Redesigning a minibinder against pectinesterase

The surface this binder covers is a stretch of beta strands and neighboring loops on a rosid pectinesterase, with a mix of hydrophobic, polar and charged side chains. The binder is an 88-residue miniprotein that lays its own strands against it.

Target sequence: MLVGDGIGKTIITGSKSVGGGTTTFRSATVAAVGDGFIAQDITFRNTAGAKNHQAVALRSGSDLSVFYRCSFEGYQDTLYVHSDRQFYRECNIYGTVDFIFGNAAAVFQNCNIFARNPPNKVNTITAQGRTDANQNTGISIHNSRGFGRLGFETGPELG

Starting binder sequence: MSIRVERRRFDDEDDFERALAEAVERYGLEEAFRLEDDSGRRFRAYVNPDDSPPDGPADALFYGRYESDDPDDPDPYYELVPIHFYDD

This is the structural model for those sequences.
Amino acid sequence: MLVGDGIGKTIITGSKSVGGGTTTFRSATVAAVGDGFIAQDITFRNTAGAKNHQAVALRSGSDLSVFYRCSFEGYQDTLYVHSDRQFYRECNIYGTVDFIFGNAAAVFQNCNIFARNPPNKVNTITAQGRTDANQNTGISIHNSRGFGRLGFETGPELG
Amino acid sequence: MSIRVERRRFDDEDDFERALAEAVERYGLEEAFRLEDDSGRRFRAYVNPDDSPPDGPADALFYGRYESDDPDDPDPYYELVPIHFYDD
């Protein structure tokens, strides 16, 4: 279990990116790979910047991983929910393009999702919600709020 | 704040469904999603639709996992994974 002093007080920073010569997978500032990874009150940050393409702040392949009151801060591909069961509660997620992505069975409850200014003035998040009820993986956003330009409508509460 | 992840295994489907139904009723949970992977494992996630109960020490989120883990051994098992949040 990893416990910080709060969002913005305990910060784990990296700057690897595809533009800097690595892969999306290997760009993660933190990779949670052991089952049952728990983090609370921490910021995970990738500072590579929007021009450097894919740059992951956190990748989780940890089955039954839990993130509580964490911040995930980056640009493209900020939060890589790679695989298995994951739970995110009261977290902040910042990005520009595809900044929540992957094949995990992940629930985001009471989260804040912040769209940053992208290089091409287009923001996207990747959600596998209700468009295909029979998908093998799922990203469910429950009782969450979106901020900035999210590419579909202004100011909806996601839930 | 403390986070507690419990893992409860059941070999009997009726026992699992009863435990899940009891938890759903006790905590007022809502189903978030159901998935089946390529190996036939089924996942169900439940969430508390509200913030923590004002007078309770726990939030509950349950992941239900059904697994048929049989290349040679077809005995399925059921796993209930309550996730609790406690105030300090």

All structures and outcomes here are computed rather than measured, so real binding may differ. Each design changes binder residues in the current lead, the best design so far, and is compared with it.

What is the expected affinity change for Arg7 to Pro, Asn48 to Phe and Asp59 to Leu? Arg7 rests on target Leu64, near the like-charged target Arg85. Asn48 makes a backbone hydrogen bond to target Gln109, and Asp59 a salt bridge to target Arg89.

Prediction: none to speak of, so the starting design stays. Phe48 keeps the backbone bond, Leu59 trades the salt bridge for contact with target Phe87, and Pro7 only grazes target Leu64. Gains and losses may cancel.

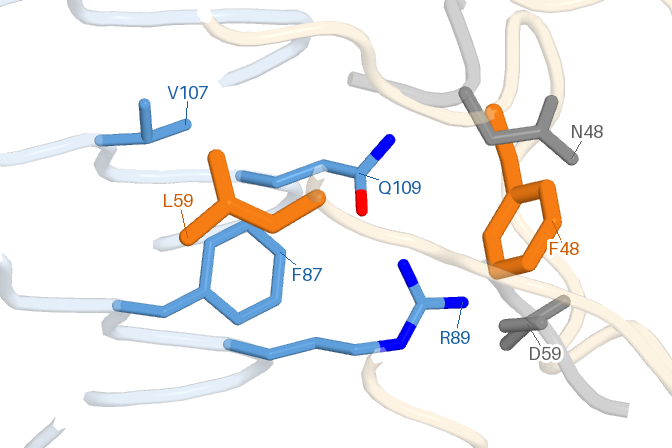
Asp59 to Leu and Asn48 to Phe near target Phe87, Arg89 and Gln109, with old side chains overlaid in gray, new ones in orange and target residues in blue. Dashes in these pictures mark polar contacts in a single prediction; the description keeps to bonds found in a majority of the models.

What does Glu36 to Thr do to predicted affinity? Glu36, on the binder's second strand, just brushes target Asn136.

Prediction: it leaves affinity about where it was, and is not kept. Thr36 is equally peripheral, and a new hydrogen bond from binder Asp51 to target Asn143 brings no evident benefit.

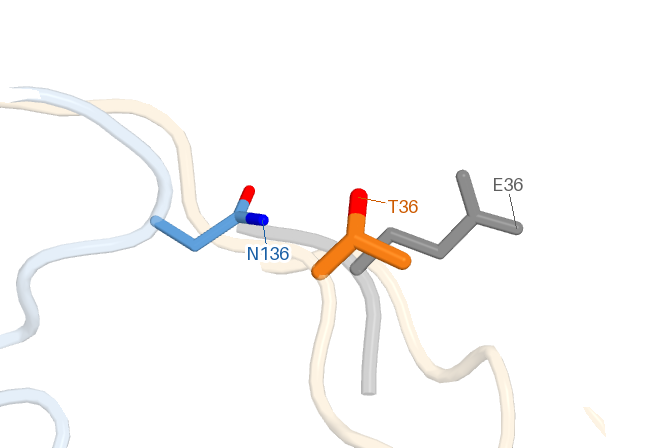
Glu36 to Thr beside target Asn136.

Does combining Leu35 to Ile, Asn48 to Asp, Leu61 to Tyr and Phe85 to Tyr sacrifice modelled binding strength? Leu35 sits on target Ala105, Thr137 and Gly138, and Phe85 on target Val66, Tyr68, Phe87 and Arg89. Asn48 bonds to target Gln109, while Leu61 has no consistent contact.

Prediction: yes, a great deal, and the design is dropped. The binder can no longer be placed reliably. A hydroxyl may suit the largely hydrophobic surroundings of Phe85 poorly, but any of the four changes could contribute.

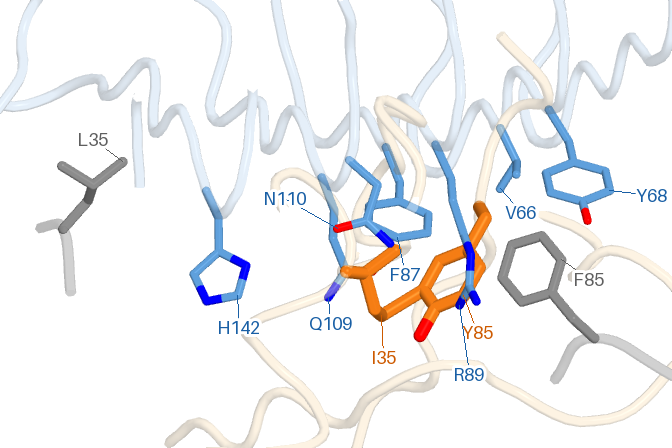
Phe85 to Tyr and Leu35 to Ile, overlaid on the earlier pose, with target Val66, Tyr68, Phe87 and Arg89.

How is affinity expected to change with Phe33 to Tyr, Phe43 to Met, Pro49 to Tyr and Ser52 to Arg? Phe33 covers target Ala105, Ala106, Val107 and Ser140, and Phe43 leans on target Arg85. Pro49 and Ser52 skim target His142 and Arg89, respectively.

Prediction: hardly at all, so the current lead stands. In a shifted pose, Tyr33 retains only target Ser140 and Arg52 has no stable partner. Met43 meets target Arg85 and Ala105 and Tyr49 meets target His142, which may compensate.

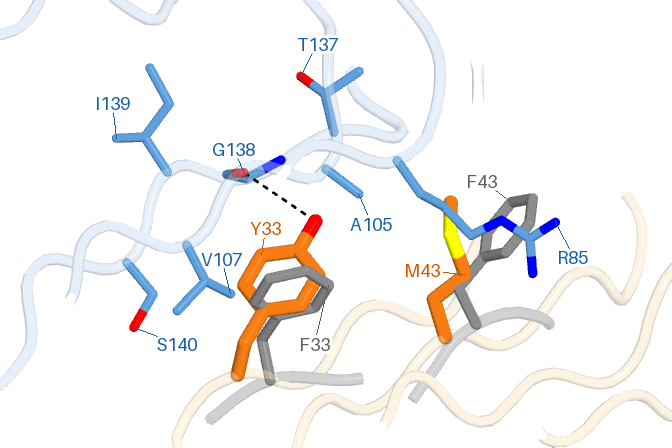
Phe33 to Tyr and Phe43 to Met near target Arg85, Ala105 and Ser140.

What do Met1 to Glu, Ile3 to Phe, Arg7 to Trp and Phe85 to Trp do to computed affinity? Met1 touches target Gln40, and Arg7 target Leu64. Ile3 lies on target Ile38, Val66 and Tyr68, sharing the last two with binder Phe85.

Prediction: they reduce it, and are discarded. No dependable pose emerges. Three larger aromatic side chains may crowd this part of the interface.

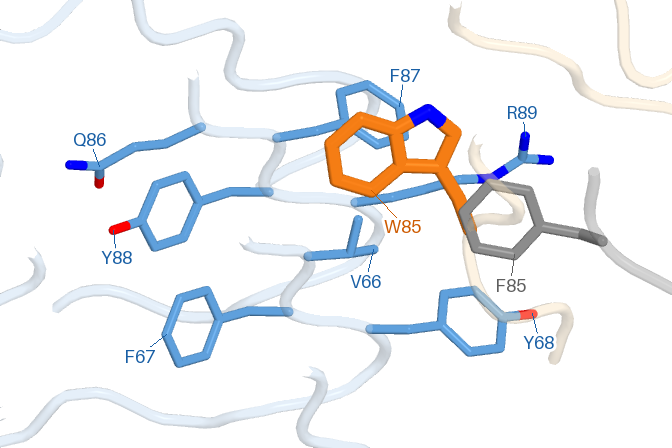
Phe85 to Trp, overlaid on the earlier pose, among target Val66, Tyr68, Phe87 and Arg89.

Do Met1 to Asp, Ala32 to Leu, Val47 to Asn and Ser52 to Glu cost predicted binding strength? Met1 contacts target Gln40, and Val47 target His142. Ala32 scarcely reaches target Val107 and Ser140, and Ser52 grazes target Arg89.

Prediction: no, strength is preserved, though the current lead stays. Leu32 settles on target Val107 and His142, and Asn47 hydrogen bonds to target Gln109. Weaker contact at Asp1 and Glu52 may offset these additions.

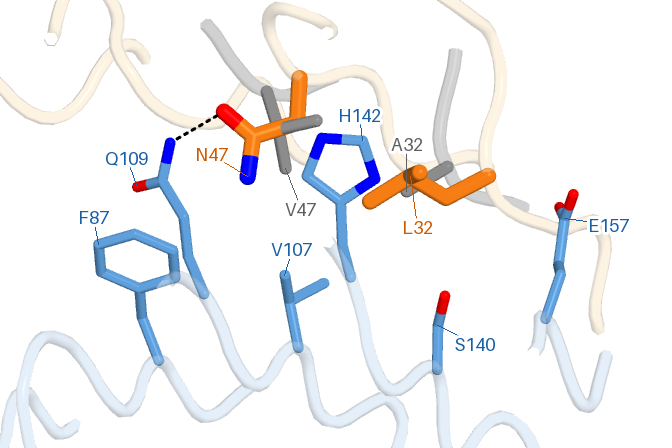
Val47 to Asn and Ala32 to Leu near target Val107, Gln109 and His142.

What is the expected affinity change for Ile3 to Ser, Glu36 to Leu and Ala45 to Asn? Ile3 covers target Ile38, Val66 and Tyr68, whereas Glu36 and Ala45 lightly touch target Asn136 and Val107, respectively.

Prediction: a large decrease, and nothing is kept. The binder's position becomes uncertain. Putting a small polar serine over a hydrophobic patch is a plausible cause, although it is not tested alone.

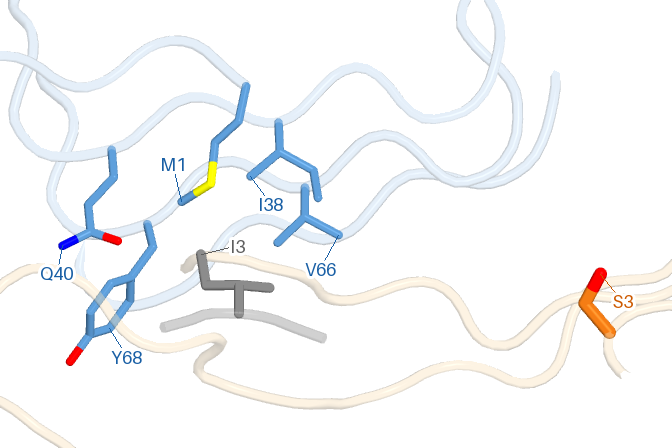
Ile3 to Ser, overlaid on the earlier pose, facing target Ile38, Val66 and Tyr68.

What happens to modelled affinity with Leu35 to Thr, Ser52 to Trp, Glu79 to Trp and Phe85 to Ser? Leu35 lies by target Ala105 and Gly138, and Ser52 skims target Arg89. On the fifth strand, Glu79 pairs with target Arg85 and Phe85 covers the patch around target Phe87.

Prediction: it falls sharply, and the design is set aside without a reliable pose. Removing two hydrophobic side chains and a salt bridge probably takes away too much at once.

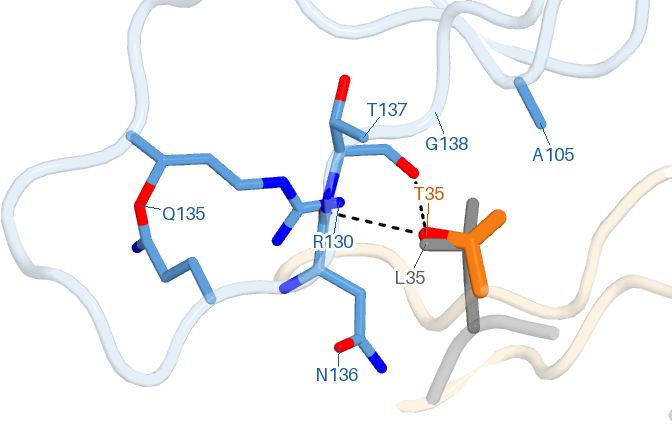
Leu35 to Thr near target Ala105, Thr137 and Gly138.

Do Leu35 to Val, Tyr63 to Ala, Arg65 to Ala and Glu79 to Tyr sacrifice predicted binding strength? Leu35 contacts target Ala105, Thr137 and Gly138. Glu79 forms a salt bridge with target Arg85, which Tyr63 only brushes, and Arg65 has no regular partner.

Prediction: yes, heavily, so the current lead remains. The pose is again uncertain. Ile, Thr and Val all branch next to the backbone and may fit binder position 35 badly, but each comes with other changes, here including loss of the salt bridge.

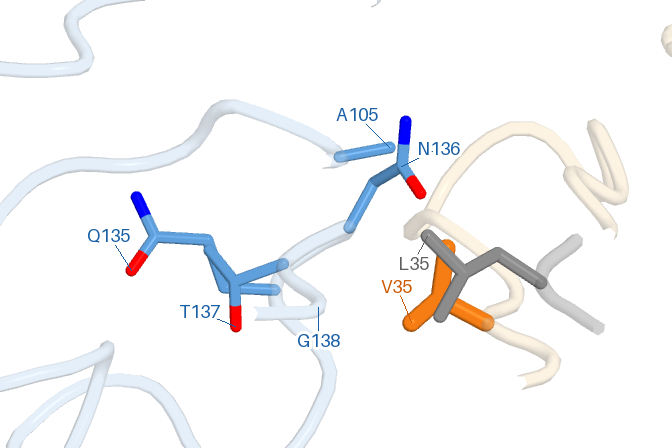
Leu35 to Val beside target Ala105, Thr137 and Gly138.

What affinity change is expected from Glu36 to His, Phe43 to Thr, Val47 to Phe and Asp59 to Trp? Glu36 grazes target Asn136, Phe43 rests on target Arg85, Val47 meets target His142, and Asp59 pairs with target Arg89.

Prediction: essentially none, and the changes are left behind. The pose shifts, Phe47 spreads across target Phe87, Val107, Gln109 and His142, and His36 makes a backbone hydrogen bond with target Thr137. The contacts do not explain why this brings no gain.

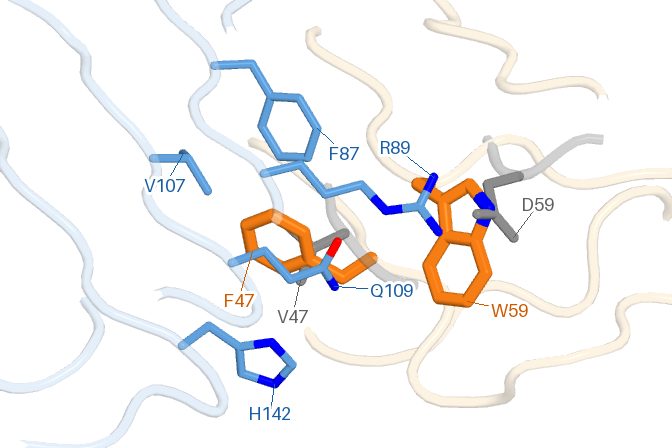
Val47 to Phe and Asp59 to Trp near target Phe87, Arg89 and His142.

What does Asp51 to Gly do to computed affinity? Asp51 sits in a binder loop, in faint contact with target Asn110.

Prediction: it raises affinity, and this design becomes the current lead. Gly51 makes backbone hydrogen bonds to target Arg89 and Asn110. Glycine allows backbone angles that other residues disfavor, which probably lets the loop fit more closely.

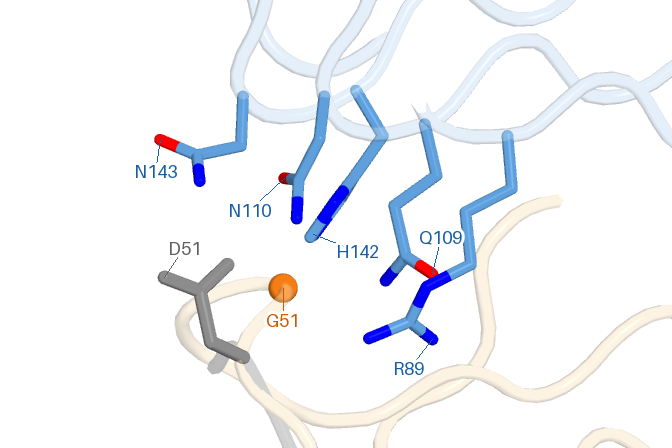
Asp51 to Gly beside target Arg89 and Asn110.

Is modelled binding strength sacrificed by Ala32 to Leu, Ser39 to Arg, Pro53 to Leu and Glu79 to Asp? Ala32 now skims target Ser140 and Glu157, and Pro53 target Arg89. Ser39 has no lasting contact, and Glu79 pairs with target Arg85.

Prediction: no, strength improves, and all four carry forward. Leu32 lies against target Val107, Ser140 and His142, and Leu53 against target Arg89. Asp79 keeps the salt bridge, while Arg39 finds no steady partner. Added packing may be responsible, although Leu32 brings no net gain in its earlier combination.

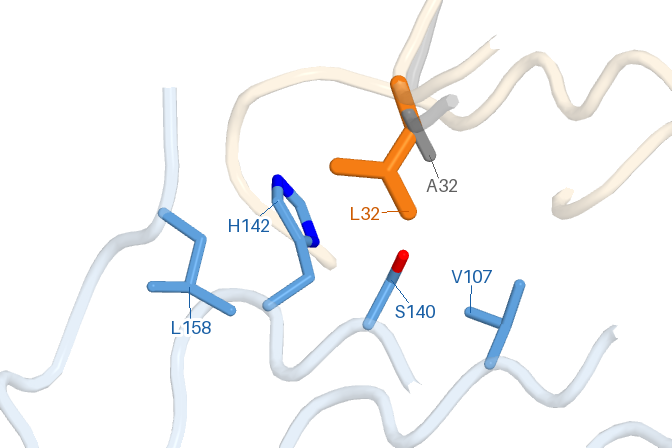
Ala32 to Leu near target Val107, Ser140 and His142.

What is the expected affinity change for Arg41 to Thr, Asn48 to Ile, Asp50 to Leu and Asp79 to Trp? Arg41 and Asp79 form salt bridges with target Asp84 and Arg85, respectively. Asn48 hydrogen bonds to target Gln109, and Asp50 has a backbone bond to target Asn143.

Prediction: a steep decrease, and the design is dropped. The binder has no trustworthy placement, perhaps because several polar links go together. Every design with an aromatic residue at binder position 79 fares badly, though none isolates it.

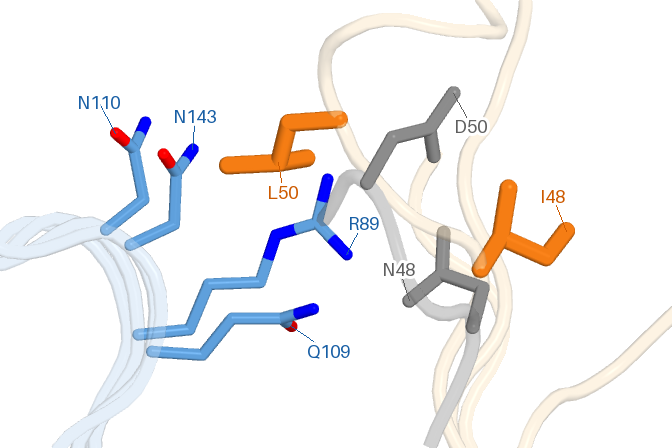
Asp50 to Leu and Asn48 to Ile near target Gln109, Asn110 and Asn143.

What do Leu35 to Met, Ala60 to Val and Val81 to Ala do to predicted affinity? Leu35 touches target Ala105 and Gly138, Ala60 target Phe87, and Val81 target Leu64.

Prediction: they raise it, and join the current lead. All three keep their partners, so those contacts alone do not explain the gain. A subtly better fit is possible, since binder Met1, Val5 and Phe33 pick up target Tyr68, Leu64 and Ala106, respectively, although binder Ser2 loses contacts.

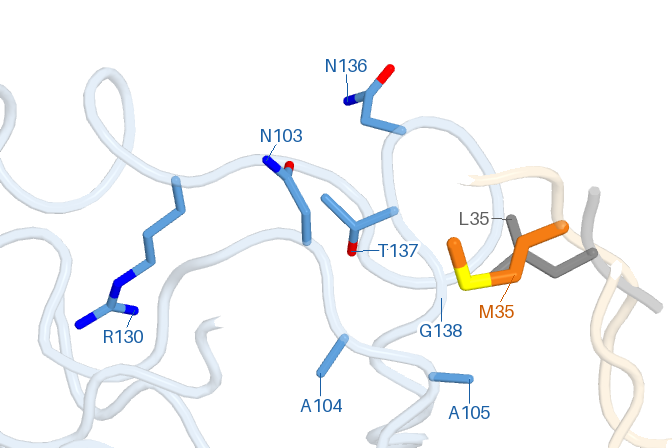
Leu35 to Met beside target Ala105 and Gly138.

Do Val5 to Ile, Arg41 to Asn, Asn48 to Arg and Pro57 to Leu give up computed binding strength? Val5 rests on target Leu64 and Arg41 pairs with target Asp84. Neither Asn48 nor Pro57 holds a stable contact in the current lead.

Prediction: no, strength improves, and the changes are kept. Ile5 reaches target Gly36, Ile38, Leu64 and Val66, and binder Arg7 gains salt bridges to target Asp35 and Asp63. These may outweigh the bridge lost with Arg41, as Arg48 and Leu57 add little direct contact.

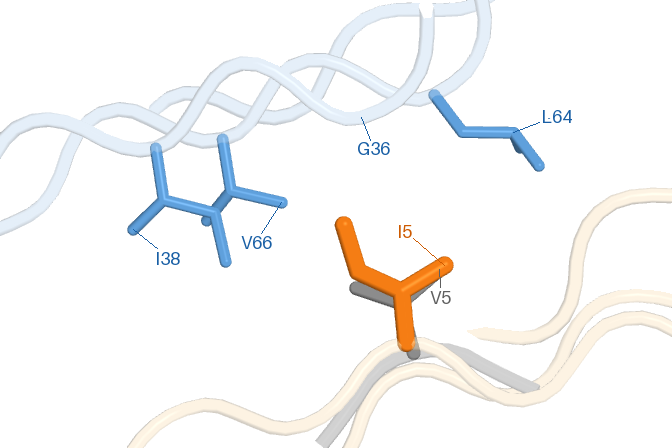
Val5 to Ile among target Gly36, Ile38, Leu64 and Val66.

How is affinity expected to change with Phe43 to Tyr, Ala45 to Glu and Phe62 to Tyr? Phe43 lies on target Asp84, Arg85 and Ala105, and Ala45 grazes target Val107. Phe62 spans target Leu64, Arg85, Gln86, Phe87 and Val107.

Prediction: it drops greatly, and the current lead stands. The binder shifts, and none of the new side chains keeps a consistent hold on the target. Two hydroxyls and a charge are probably costly to bury here.

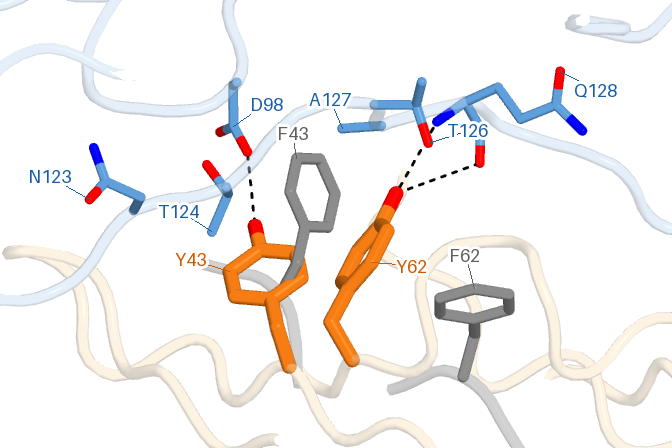
Phe62 to Tyr and Phe43 to Tyr, with the old binder overlaid on the new pose and target Asp98, Asn123, Thr126 and Gln128 drawn.

The best design overall carries Val5 to Ile, Ala32 to Leu, Leu35 to Met, Ser39 to Arg, Arg41 to Asn, Asn48 to Arg, Asp51 to Gly, Pro53 to Leu, Pro57 to Leu, Ala60 to Val, Glu79 to Asp and Val81 to Ala. It is predicted to be far better than the start, with a confidently modelled interface.

Final binder sequence: MSIRIERRRFDDEDDFERALAEAVERYGLEELFRMEDDRGNRFRAYVRPDGSLPDGLADVLFYGRYESDDPDDPDPYYDLAPIHFYDD

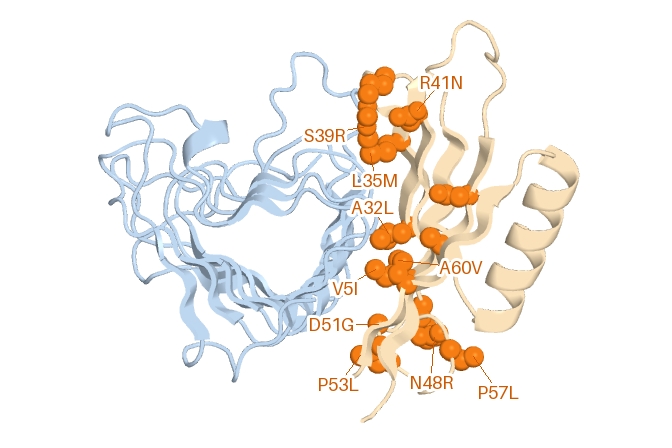
The final complex, with the target pale blue, the binder pale orange and side chains that differ from the start as orange spheres.

Against this target, the predictions favor broad hydrophobic coverage of the strands. Binder Ile3, Ile5, Ile83 and Phe85 cover the patch around target Ile38, Val66 and Tyr68. Binder Leu32 and Phe33 cover target Val107 and Ser140, with Met or Leu at binder position 35 over target Ala105 and Gly138. Binder Phe43 and Phe62 both lie against target Arg85, and the latter also reaches target Phe87.

Around that core, they favor Gly at binder position 51 for backbone bonds to target Arg89 and Asn110, the only gain traced to a single change. The best design also has an acidic residue at position 79 facing target Arg85, and arginines at 7 and 39 facing target Asp35, Asp63 and Asp84. They appear to disfavor Ile, Thr or Val at binder position 35, aromatics at 79, replacing Ile3 or Phe85, and adding polarity at 43, 45 and 62 together, though each of these warnings rests on changes made in groups.